Interviewer: The target is a sigma-70 family RNA polymerase sigma factor from Sphingobacteriaceae, possibly a single domain of it: MSERTKEELLFKKHYKSLCHFAWGMTSDMLAAEDVVSDAFLVYFNQKDRISEDETAIKNFLYSTVRFSCYNLARQRKIVNRYWEKNGYLDRYDSEIENNIIRSEVLAEILSIVATLPNACQQVFRKGYLEGLSNAEIAEEMGIRVNTVKTQKQRGMQVLIQKLNPEFLALFIFFIKN

The starting antibody Fv, numbered sequentially along each chain, is: VH: QVQLVQSGGGLVKPGGSLRLSCAASGFTFSKYPMSWIRQAPGKGLEWVSDIKSSGDKTEYADFVKGRLTISRDNVKNSMYLHMNSLRVEDTAVYYCARDNLHFDVWGQGTLVTVSA VL: EIVMTQSPGTLSLSPGETATLSCRASQMVHEILFAWYQQRRGQAPRLLIYGMFNRYTDTPDRFRGSGSGTDFILTISRLEPEDFAVYYCQYIYGNTLTFGQGTKLEIK

Predicted complex (target, then binder):
């Protein structure tokens, strides 16, 4: 396998989830994309000094992105849900690993949901991303609560068919907790 | 458990040769770059050389080029430092280390003494 | 070529106090390529902090990295007897690795 093909596969595998991870910290998708692009540039320049183990490469990419986002947030005093919950923490622990898993699951879910009608997408985003109740979603969208429930069921059926079973199990675990 | 166990040091006269060995266990050795770092008595740490996980690319600090050769055997999970034309200033404890951008696992160190 | 200059050379403190160790790079550097190591007497070095503030496995939370640009700081709160050791910063520049000259943290 050529070096160019390996690099393209690595980029495609992680780019979206890294961007979602960075966006949670920056609240600015352009900044998130810049941070992620820089992380890949650092990786490619230093790959001879990094393990070829897939877990090690993933950990390097997420650590580099987290570091860059932490610097941006501290320097610009960004206030969002991530920093309100975590503070400007400067250590690695199990909560960071859980956040990475959530970002990977979310990236896959949003990719699948993007293939659905707009009303279904809005219900899904408001319910699972914004944390609104069915009644709150119904009020914001000007629709009945039963319509919200039906749209959630429709989206869930598509996820059951298309989402990796492990990611589906993790998603169900996250929404119940 | 991840471990690097070193051997091969000793006393040698100037101009002499030695081979240092570093045996790895507890991780997939062939997926990690490796380095040698040295420390002269009472002095700080000094990077010597590294080798890519595949073994096909090596780098050396300027002070040792031409005299020291790093190699690895991914079947035996071992790394070597072949030392030739040794000088008194090469006297140091030599450490092998696992690279993952930074040195996250270290061997116990091997003393090399170069003395007339 | 990059030079890593550590200060102070020696720091004398008592257990329970807070140590502040400094490492200065001669040029602007990417912080993910930076690390701190501890070497206790008679032992091999061990990785403490990588990428400026990430604690390596089993590094106690009293060890904190900070800084930016050319200036990097290791802060050790509530000093324990085992913390009295030599500390090295390290940076990767191009194809080479450079250590600072070390800071010895000793009991007052």
């Amino acid at each position: 396998m050529s070096e160019r093909t390996k690099e393209e596969l690595l980029f495609k595998k992680h780019y979206k989830s890294l961007c979602h991870f960075a966006w949670g910290m920056t609240s600015d998708m352009l900044a998130a994309e810049d941070v992620v692009s820089d992380a890949f540039l650092v990786y490619f320049n230093q790959k001879d000094r990094i393990s070829e183990d897939e877990t090690a490469i993933k950990n390097f990419l997420y650590s580099t992105v987290r570091f860059s986002c932490y610097n941006l947030a501290r320097q610009r005093k960004i206030v969002n849900r991530y920093w309100e919950k975590n503070g400007y923490l400067d250590r690695y622990d199990s909560e960071i690993e859980n956040n990475i898993i959530r970002s990977e699951v979310l990236a896959e879910i949003l990719s699948i949901v993007a293939t659905l009608p707009n009303a279904c997408q809005q219900v899904f985003r408001k319910g699972y991303l914004e944390g609104l109740s069915n009644a709150e979603i119904a009020e914001e969208m000007g629709i009945r609560v039963n319509t919200v429930k039906t749209q959630k069921q429709r989206g869930m059926q598509v996820l059951i068919q298309k989402l990796n079973p492990e990611f589906l199990a993790l998603f169900i675990f996250f929404i119940k907790n | 458990q991840v471990q690097l166990v070193q051997s091969g040091g000793g006393l040698v006269k100037p101009g002499g040769s030695l081979r240092l060995s570093c045996a790895a266990s507890g991780f997939t050795f062939s997926k990690y770059p490796m380095s040698w770092i040295r420390q002269a008595p009472g002095k700080g740490l000094e990077w010597v050389s590294d080798i890519k996980s595949s073994g096909d690319k090596t780098e050396y600090a300027d002070f040792v080029k031409g005299r020291l050769t790093i190699s690895r055997d991914n079947v035996k999970n071992s790394m070597y430092l072949h030392m030739n034309s040794l000088r008194v200033e090469d006297t140091a404890v030599y450490y092998c280390a696992r690279d993952n951008l930074h040195f996250d696992v270290w061997g116990q160190g091997t003393l090399v003494t170069v003395s007339a | 070529e990059i030079v890593m200059t550590q200060s102070p050379g020696t720091l004398s403190l008592s257990p329970g106090e807070t140590a502040t160790l400094s490492c200065r790079a001669s040029q602007m550097v990417h912080e993910i390529l930076f690390a701190w190591y501890q070497q206790r007497r008679g032992q091999a070095p061990r990785l403490l902090i990588y990428g400026m503030f990430n604690r390596y496995t089993d590094t106690p939370d009293r060890f904190r990295g900070s800084g930016s640009g050319t200036d990097f700081i290791l802060t050790i709160s509530r000093l324990e007897p085992e913390d009295f050791a030599v500390y090295y910063c390290q940076y990767i520049y191009g194809n080479t690795l450079t250590f600072g000259q070390g800071t010895k943290l000793e009991i007052k």

Designer: Every structure and outcome here is predicted, and none is measured.

Interviewer: The first step pairs Y50W in the VL framework with N95L in VL CDR3. What happens?

Designer: The rank hardly moves, so the parent stays. VL Trp50 lies against the target's Ser63, which tyrosine only grazes, but that brings no net gain. VL Leu95 keeps the hydrogen bond to the target's Arg49, since it comes from the backbone.

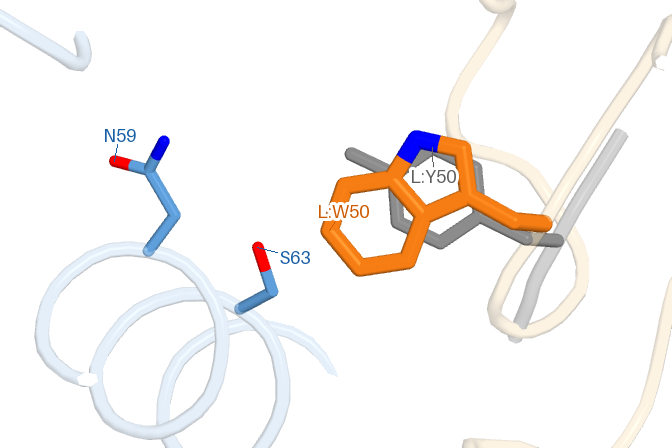
VL Y50W near target Asn59 and Ser63, with the old side chain gray, the new one orange and target residues blue. In every panel, a dashed line is a polar contact in that particular model; the description keeps to bonds found in a majority of the models.

Interviewer: What about L101P in VH CDR3 with M52A in VL CDR2?

Designer: That ranks lower and is dropped. In the parent, VH Leu101 rests against the target's Gln46, Ile50 and Phe60 and shares a backbone hydrogen bond with Arg49, while VL Met52 meets target Phe67. Proline lacks a backbone NH and alanine has little reach, so either could hurt, but the variant has no reliable modelled placement to inspect.

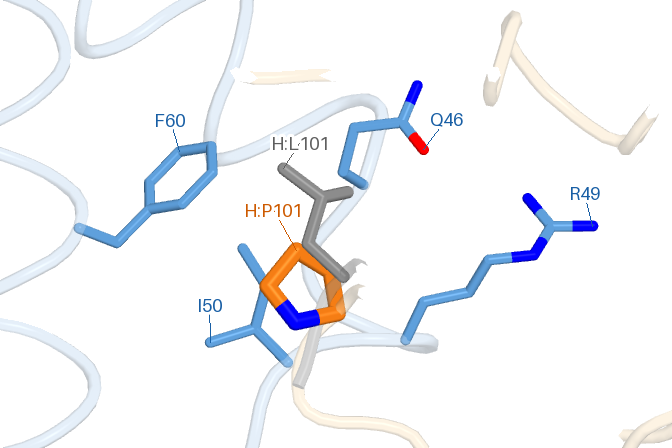
VH L101P with target Gln46, Arg49, Ile50 and Phe60.

Interviewer: And E31V in VL CDR1?

Designer: It ranks level with the parent and isn't kept. Glutamate and valine both touch the target's Phe67, which suggests the charge matters little there.

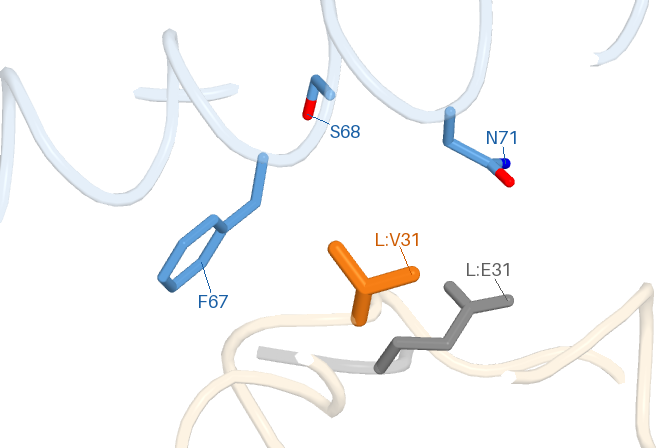
VL E31V with target Phe67, Ser68 and Asn71.

Interviewer: How does Y32W in VH CDR1 fare?

Designer: It ranks higher and becomes the parent. Tyrosine sits against the target's Ser51, while tryptophan also covers Asp53 and Ala56. The broader ring probably helps by spanning this loop and the start of the next helix.

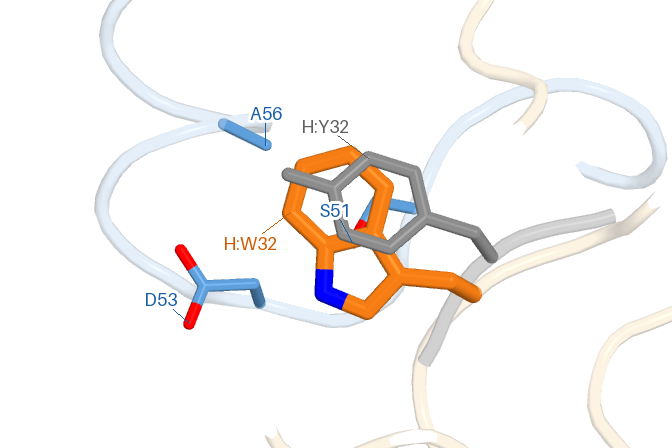
VH Y32W with target Ser51, Asp53 and Ala56.

Interviewer: Next is N100V in VH CDR3 together with R55W in VL CDR2.

Designer: The design falls far lower, and both are discarded. VH Asn100 touches the target's Ile50 and hydrogen-bonds to the backbone of Ser51, something valine's side chain cannot do. VL Arg55 only brushes target Tyr92. Losing the bond is a plausible cause, but the new complex is too uncertain to read, and the tryptophan may share the blame.

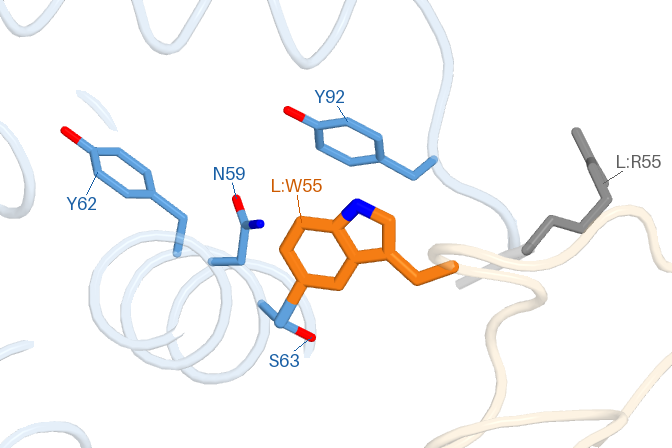
VL R55W with target Asn59, Tyr62, Ser63 and Tyr92.

Interviewer: What does P33L do in VH CDR1?

Designer: It ranks much lower, so proline stays. VH Pro33 nestles against the target's Arg49, Ile50 and Ser51. With leucine, the prediction finds no dependable arrangement. I infer that this spot needs proline's compactness or its restraint on the backbone.

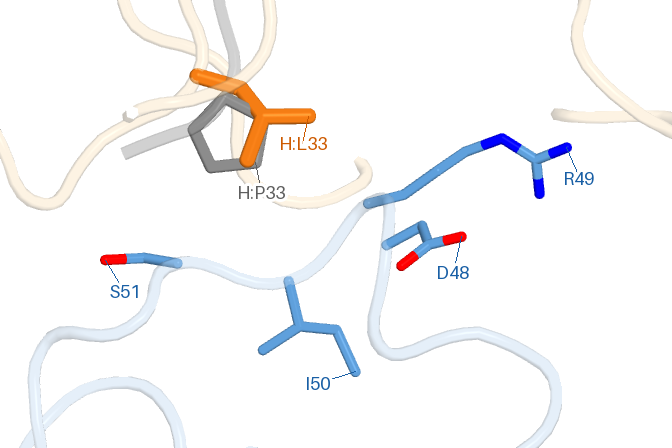
VH P33L with target Asp48, Arg49, Ile50 and Ser51.

Interviewer: Suppose VH takes K31T in CDR1 and N100W in CDR3.

Designer: Far lower again, and neither carries forward. VH Lys31 makes backbone hydrogen bonds to the target's Ser51 and Glu52 and lies along Glu52 and Asp53. Threonine is shorter and uncharged, while tryptophan replaces the small amide of VH Asn100 with a bulky ring. No trustworthy complex emerges. Both variants lacking Asn100 drop sharply, though each has another substitution.

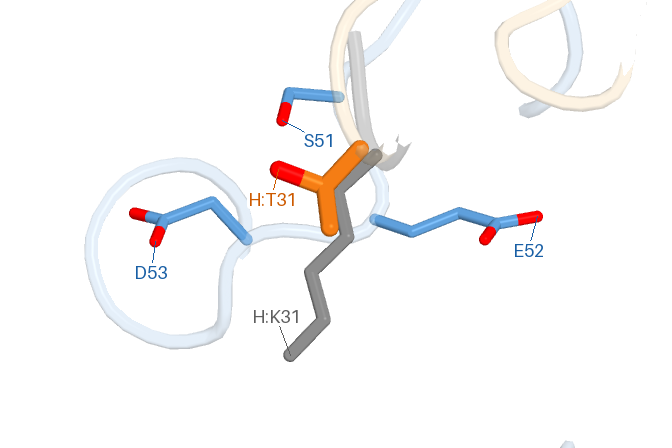
VH K31T with target Ser51, Glu52 and Asp53.

Interviewer: What about V29I in VL CDR1?

Designer: The ranking is essentially unchanged, as is the parent. Neither residue keeps in contact with the target, so the extra carbon apparently has nothing to offer.

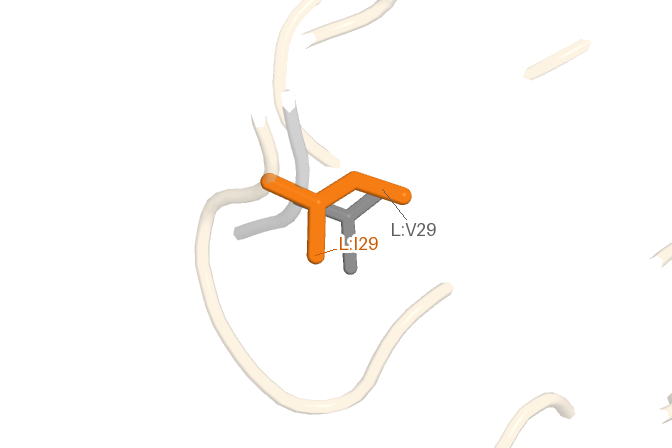
VL V29I, with no target residue close enough to be drawn.

Interviewer: And its neighbor, VL H30F?

Designer: That one ranks lower and is set aside. Histidine skims the target's Val42 in the parent, and phenylalanine settles against it more fully. The contacts don't explain the decline, but they show that added hydrophobic contact need not help.

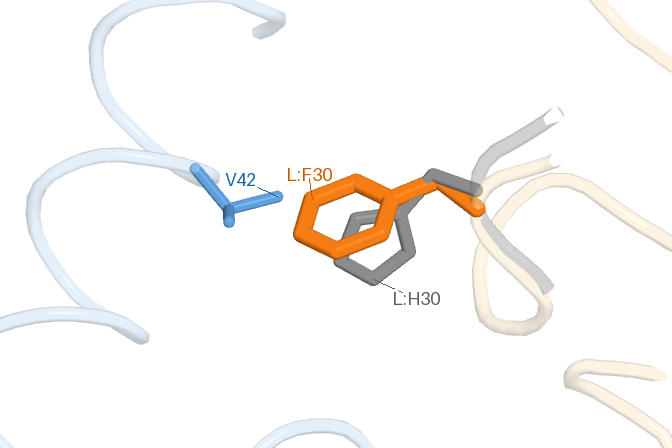
VL H30F with target Val42.

Interviewer: How does VL E31M compare?

Designer: It ties, more or less, so glutamate remains. Methionine's flexible, uncharged chain meets the target's Phe67, as glutamate already does.

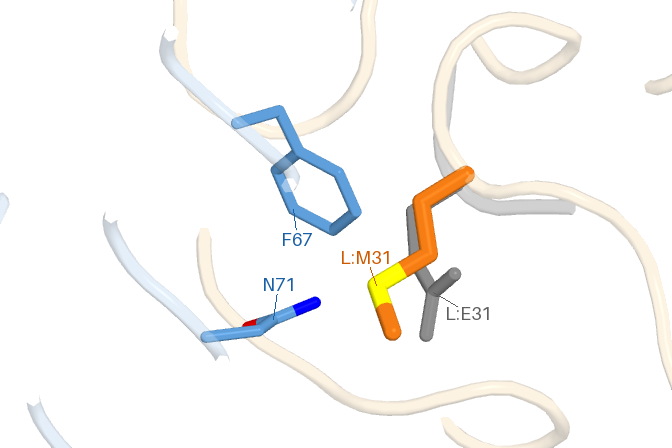
VL E31M with target Phe67 and Asn71.

Interviewer: And VL E31L?

Designer: No real change in rank, and no new parent. Leucine also leans on the target's Phe67. With valine, methionine and leucine all matching glutamate, this position looks tolerant.

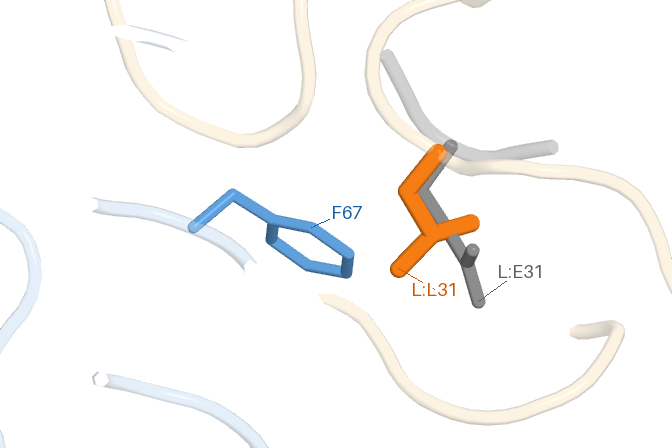
VL E31L with target Phe67.

Interviewer: What comes of N54E in VL CDR2?

Designer: The design ranks higher, and the substitution is kept. Asparagine hydrogen-bonds to the target's Arg66, whereas glutamate forms a salt bridge with it and adds a hydrogen bond to Ser63. Pairing opposite charges is the likely benefit, even though VL Phe53 loses contact with target Asp90.

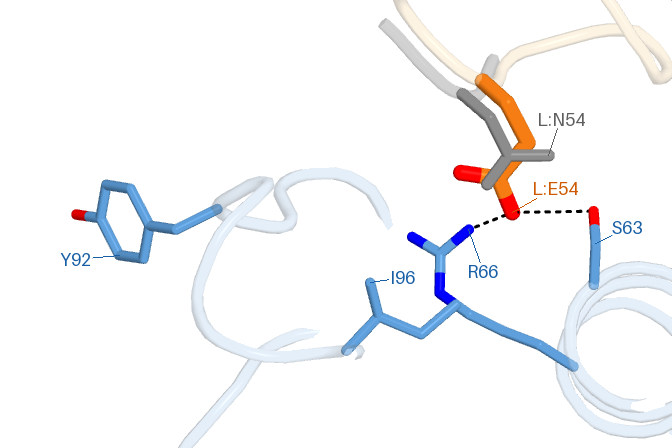
VL N54E with target Ser63, Arg66, Tyr92 and Ile96.

Interviewer: Now VH takes the reversion W32Y along with L101G.

Designer: This ranks far lower, so the parent stands. VH Tyr32 keeps the target's Ser51 but gives up Asp53 and Ala56. VH Gly101 retains the backbone bond to Arg49, yet loses leucine's side-chain contacts with Gln46, Arg49, Ile50 and Phe60. A new salt bridge from VH Asp99 to target Arg49 doesn't rescue it. Lost surface probably costs at both positions.

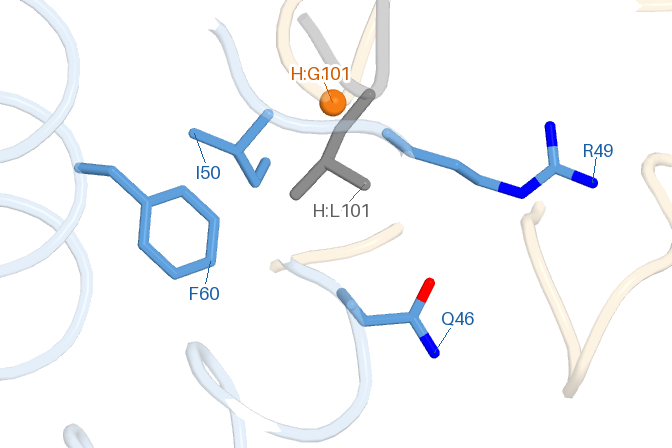
VH L101G with target Gln46, Arg49, Ile50 and Phe60.

Interviewer: What about VH D99L with VL I92P, one in each CDR3?

Designer: Together they rank higher and give a new parent. VH Asp99 scarcely reaches the target's Arg49 and Ser51, whereas leucine lies against Arg49, whose long aliphatic stem can suit a nonpolar partner. VL position 92 withdraws from Arg49, with proline only grazing it and Gln46. Elsewhere, VL Ile32 gains target Phe67, VH Leu101 loses its side-chain contacts with Arg49 and Ile50, and VL Glu54 loses its bond to Ser63. Neither substitution can be credited alone.

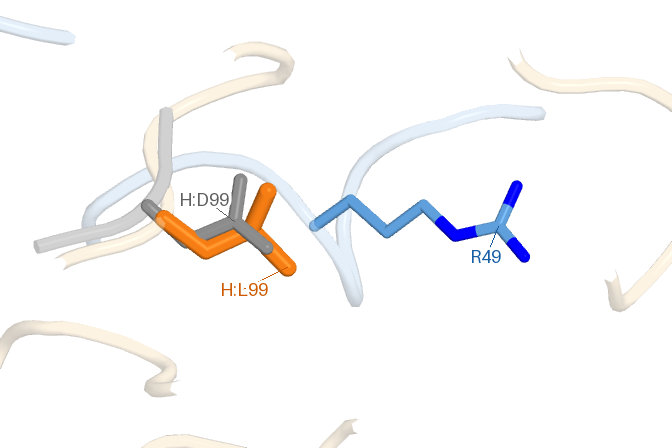
VH D99L with target Arg49.

Interviewer: And reverting VH with W32Y and L99D?

Designer: It ranks lower, and the parent is retained. VH Tyr32 again loses the target's Asp53 and Ala56, while VH Asp99 still touches Arg49. The smaller ring may account for the drop, so this doesn't establish leucine's own worth.

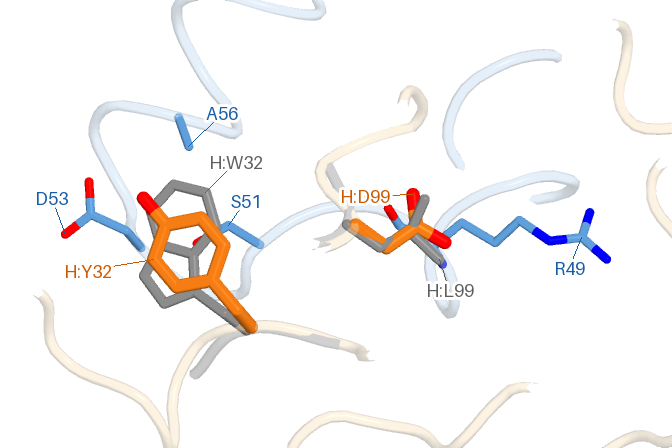
VH W32Y and L99D with target Arg49, Ser51, Asp53 and Ala56.

Interviewer: Which design comes out best overall?

Designer: The one carrying VH Y32W and D99L with VL N54E and I92P. It ranks far higher than the start, with moderate confidence in its predicted interface. Its sequence is: VH: QVQLVQSGGGLVKPGGSLRLSCAASGFTFSKWPMSWIRQAPGKGLEWVSDIKSSGDKTEYADFVKGRLTISRDNVKNSMYLHMNSLRVEDTAVYYCARLNLHFDVWGQGTLVTVSA VL: EIVMTQSPGTLSLSPGETATLSCRASQMVHEILFAWYQQRRGQAPRLLIYGMFERYTDTPDRFRGSGSGTDFILTISRLEPEDFAVYYCQYPYGNTLTFGQGTKLEIK

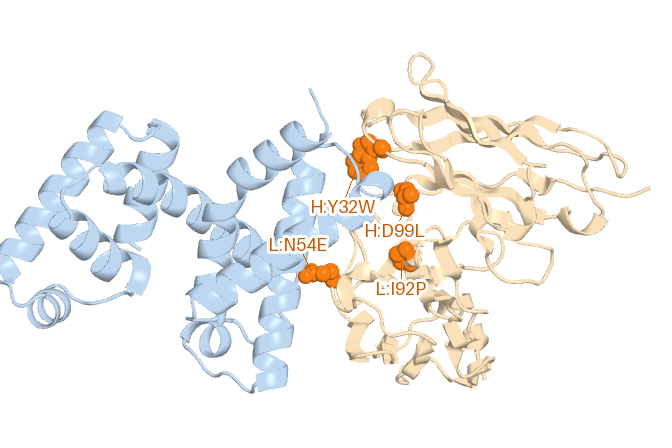
The final complex, with the target pale blue, the binder pale orange and side chains that differ from the start as orange spheres.

Interviewer: So what does this target want from a binder?

Designer: The predictions favor a close fit along the target's Asp48 to Asp53 stretch. That means a broad aromatic at VH 32, compact proline at VH 33, and probably hydrogen-bonding asparagine at VH 100 and a hydrophobic side chain at VH 101, facing target Gln46 and Phe60. Leucine at VH 99 and proline at VL 92 are favored as a pair, beside target Arg49.

Charges complement the target too. VL Glu54 pairs with Arg66, and the unvaried VH Asp50 pairs with Arg49, as VH Lys52 and Lys57 do with Asp48. VL Ile32, Met52 and Phe53 provide a nonpolar surface for target Phe67, while VL 29 and 31 tolerate the changes tried.

The predictions argue against leucine at VH 33, phenylalanine at VL 30 and a return to tyrosine at VH 32. Replacing VH Asn100 or Leu101 also looks risky, although that evidence comes only from paired substitutions.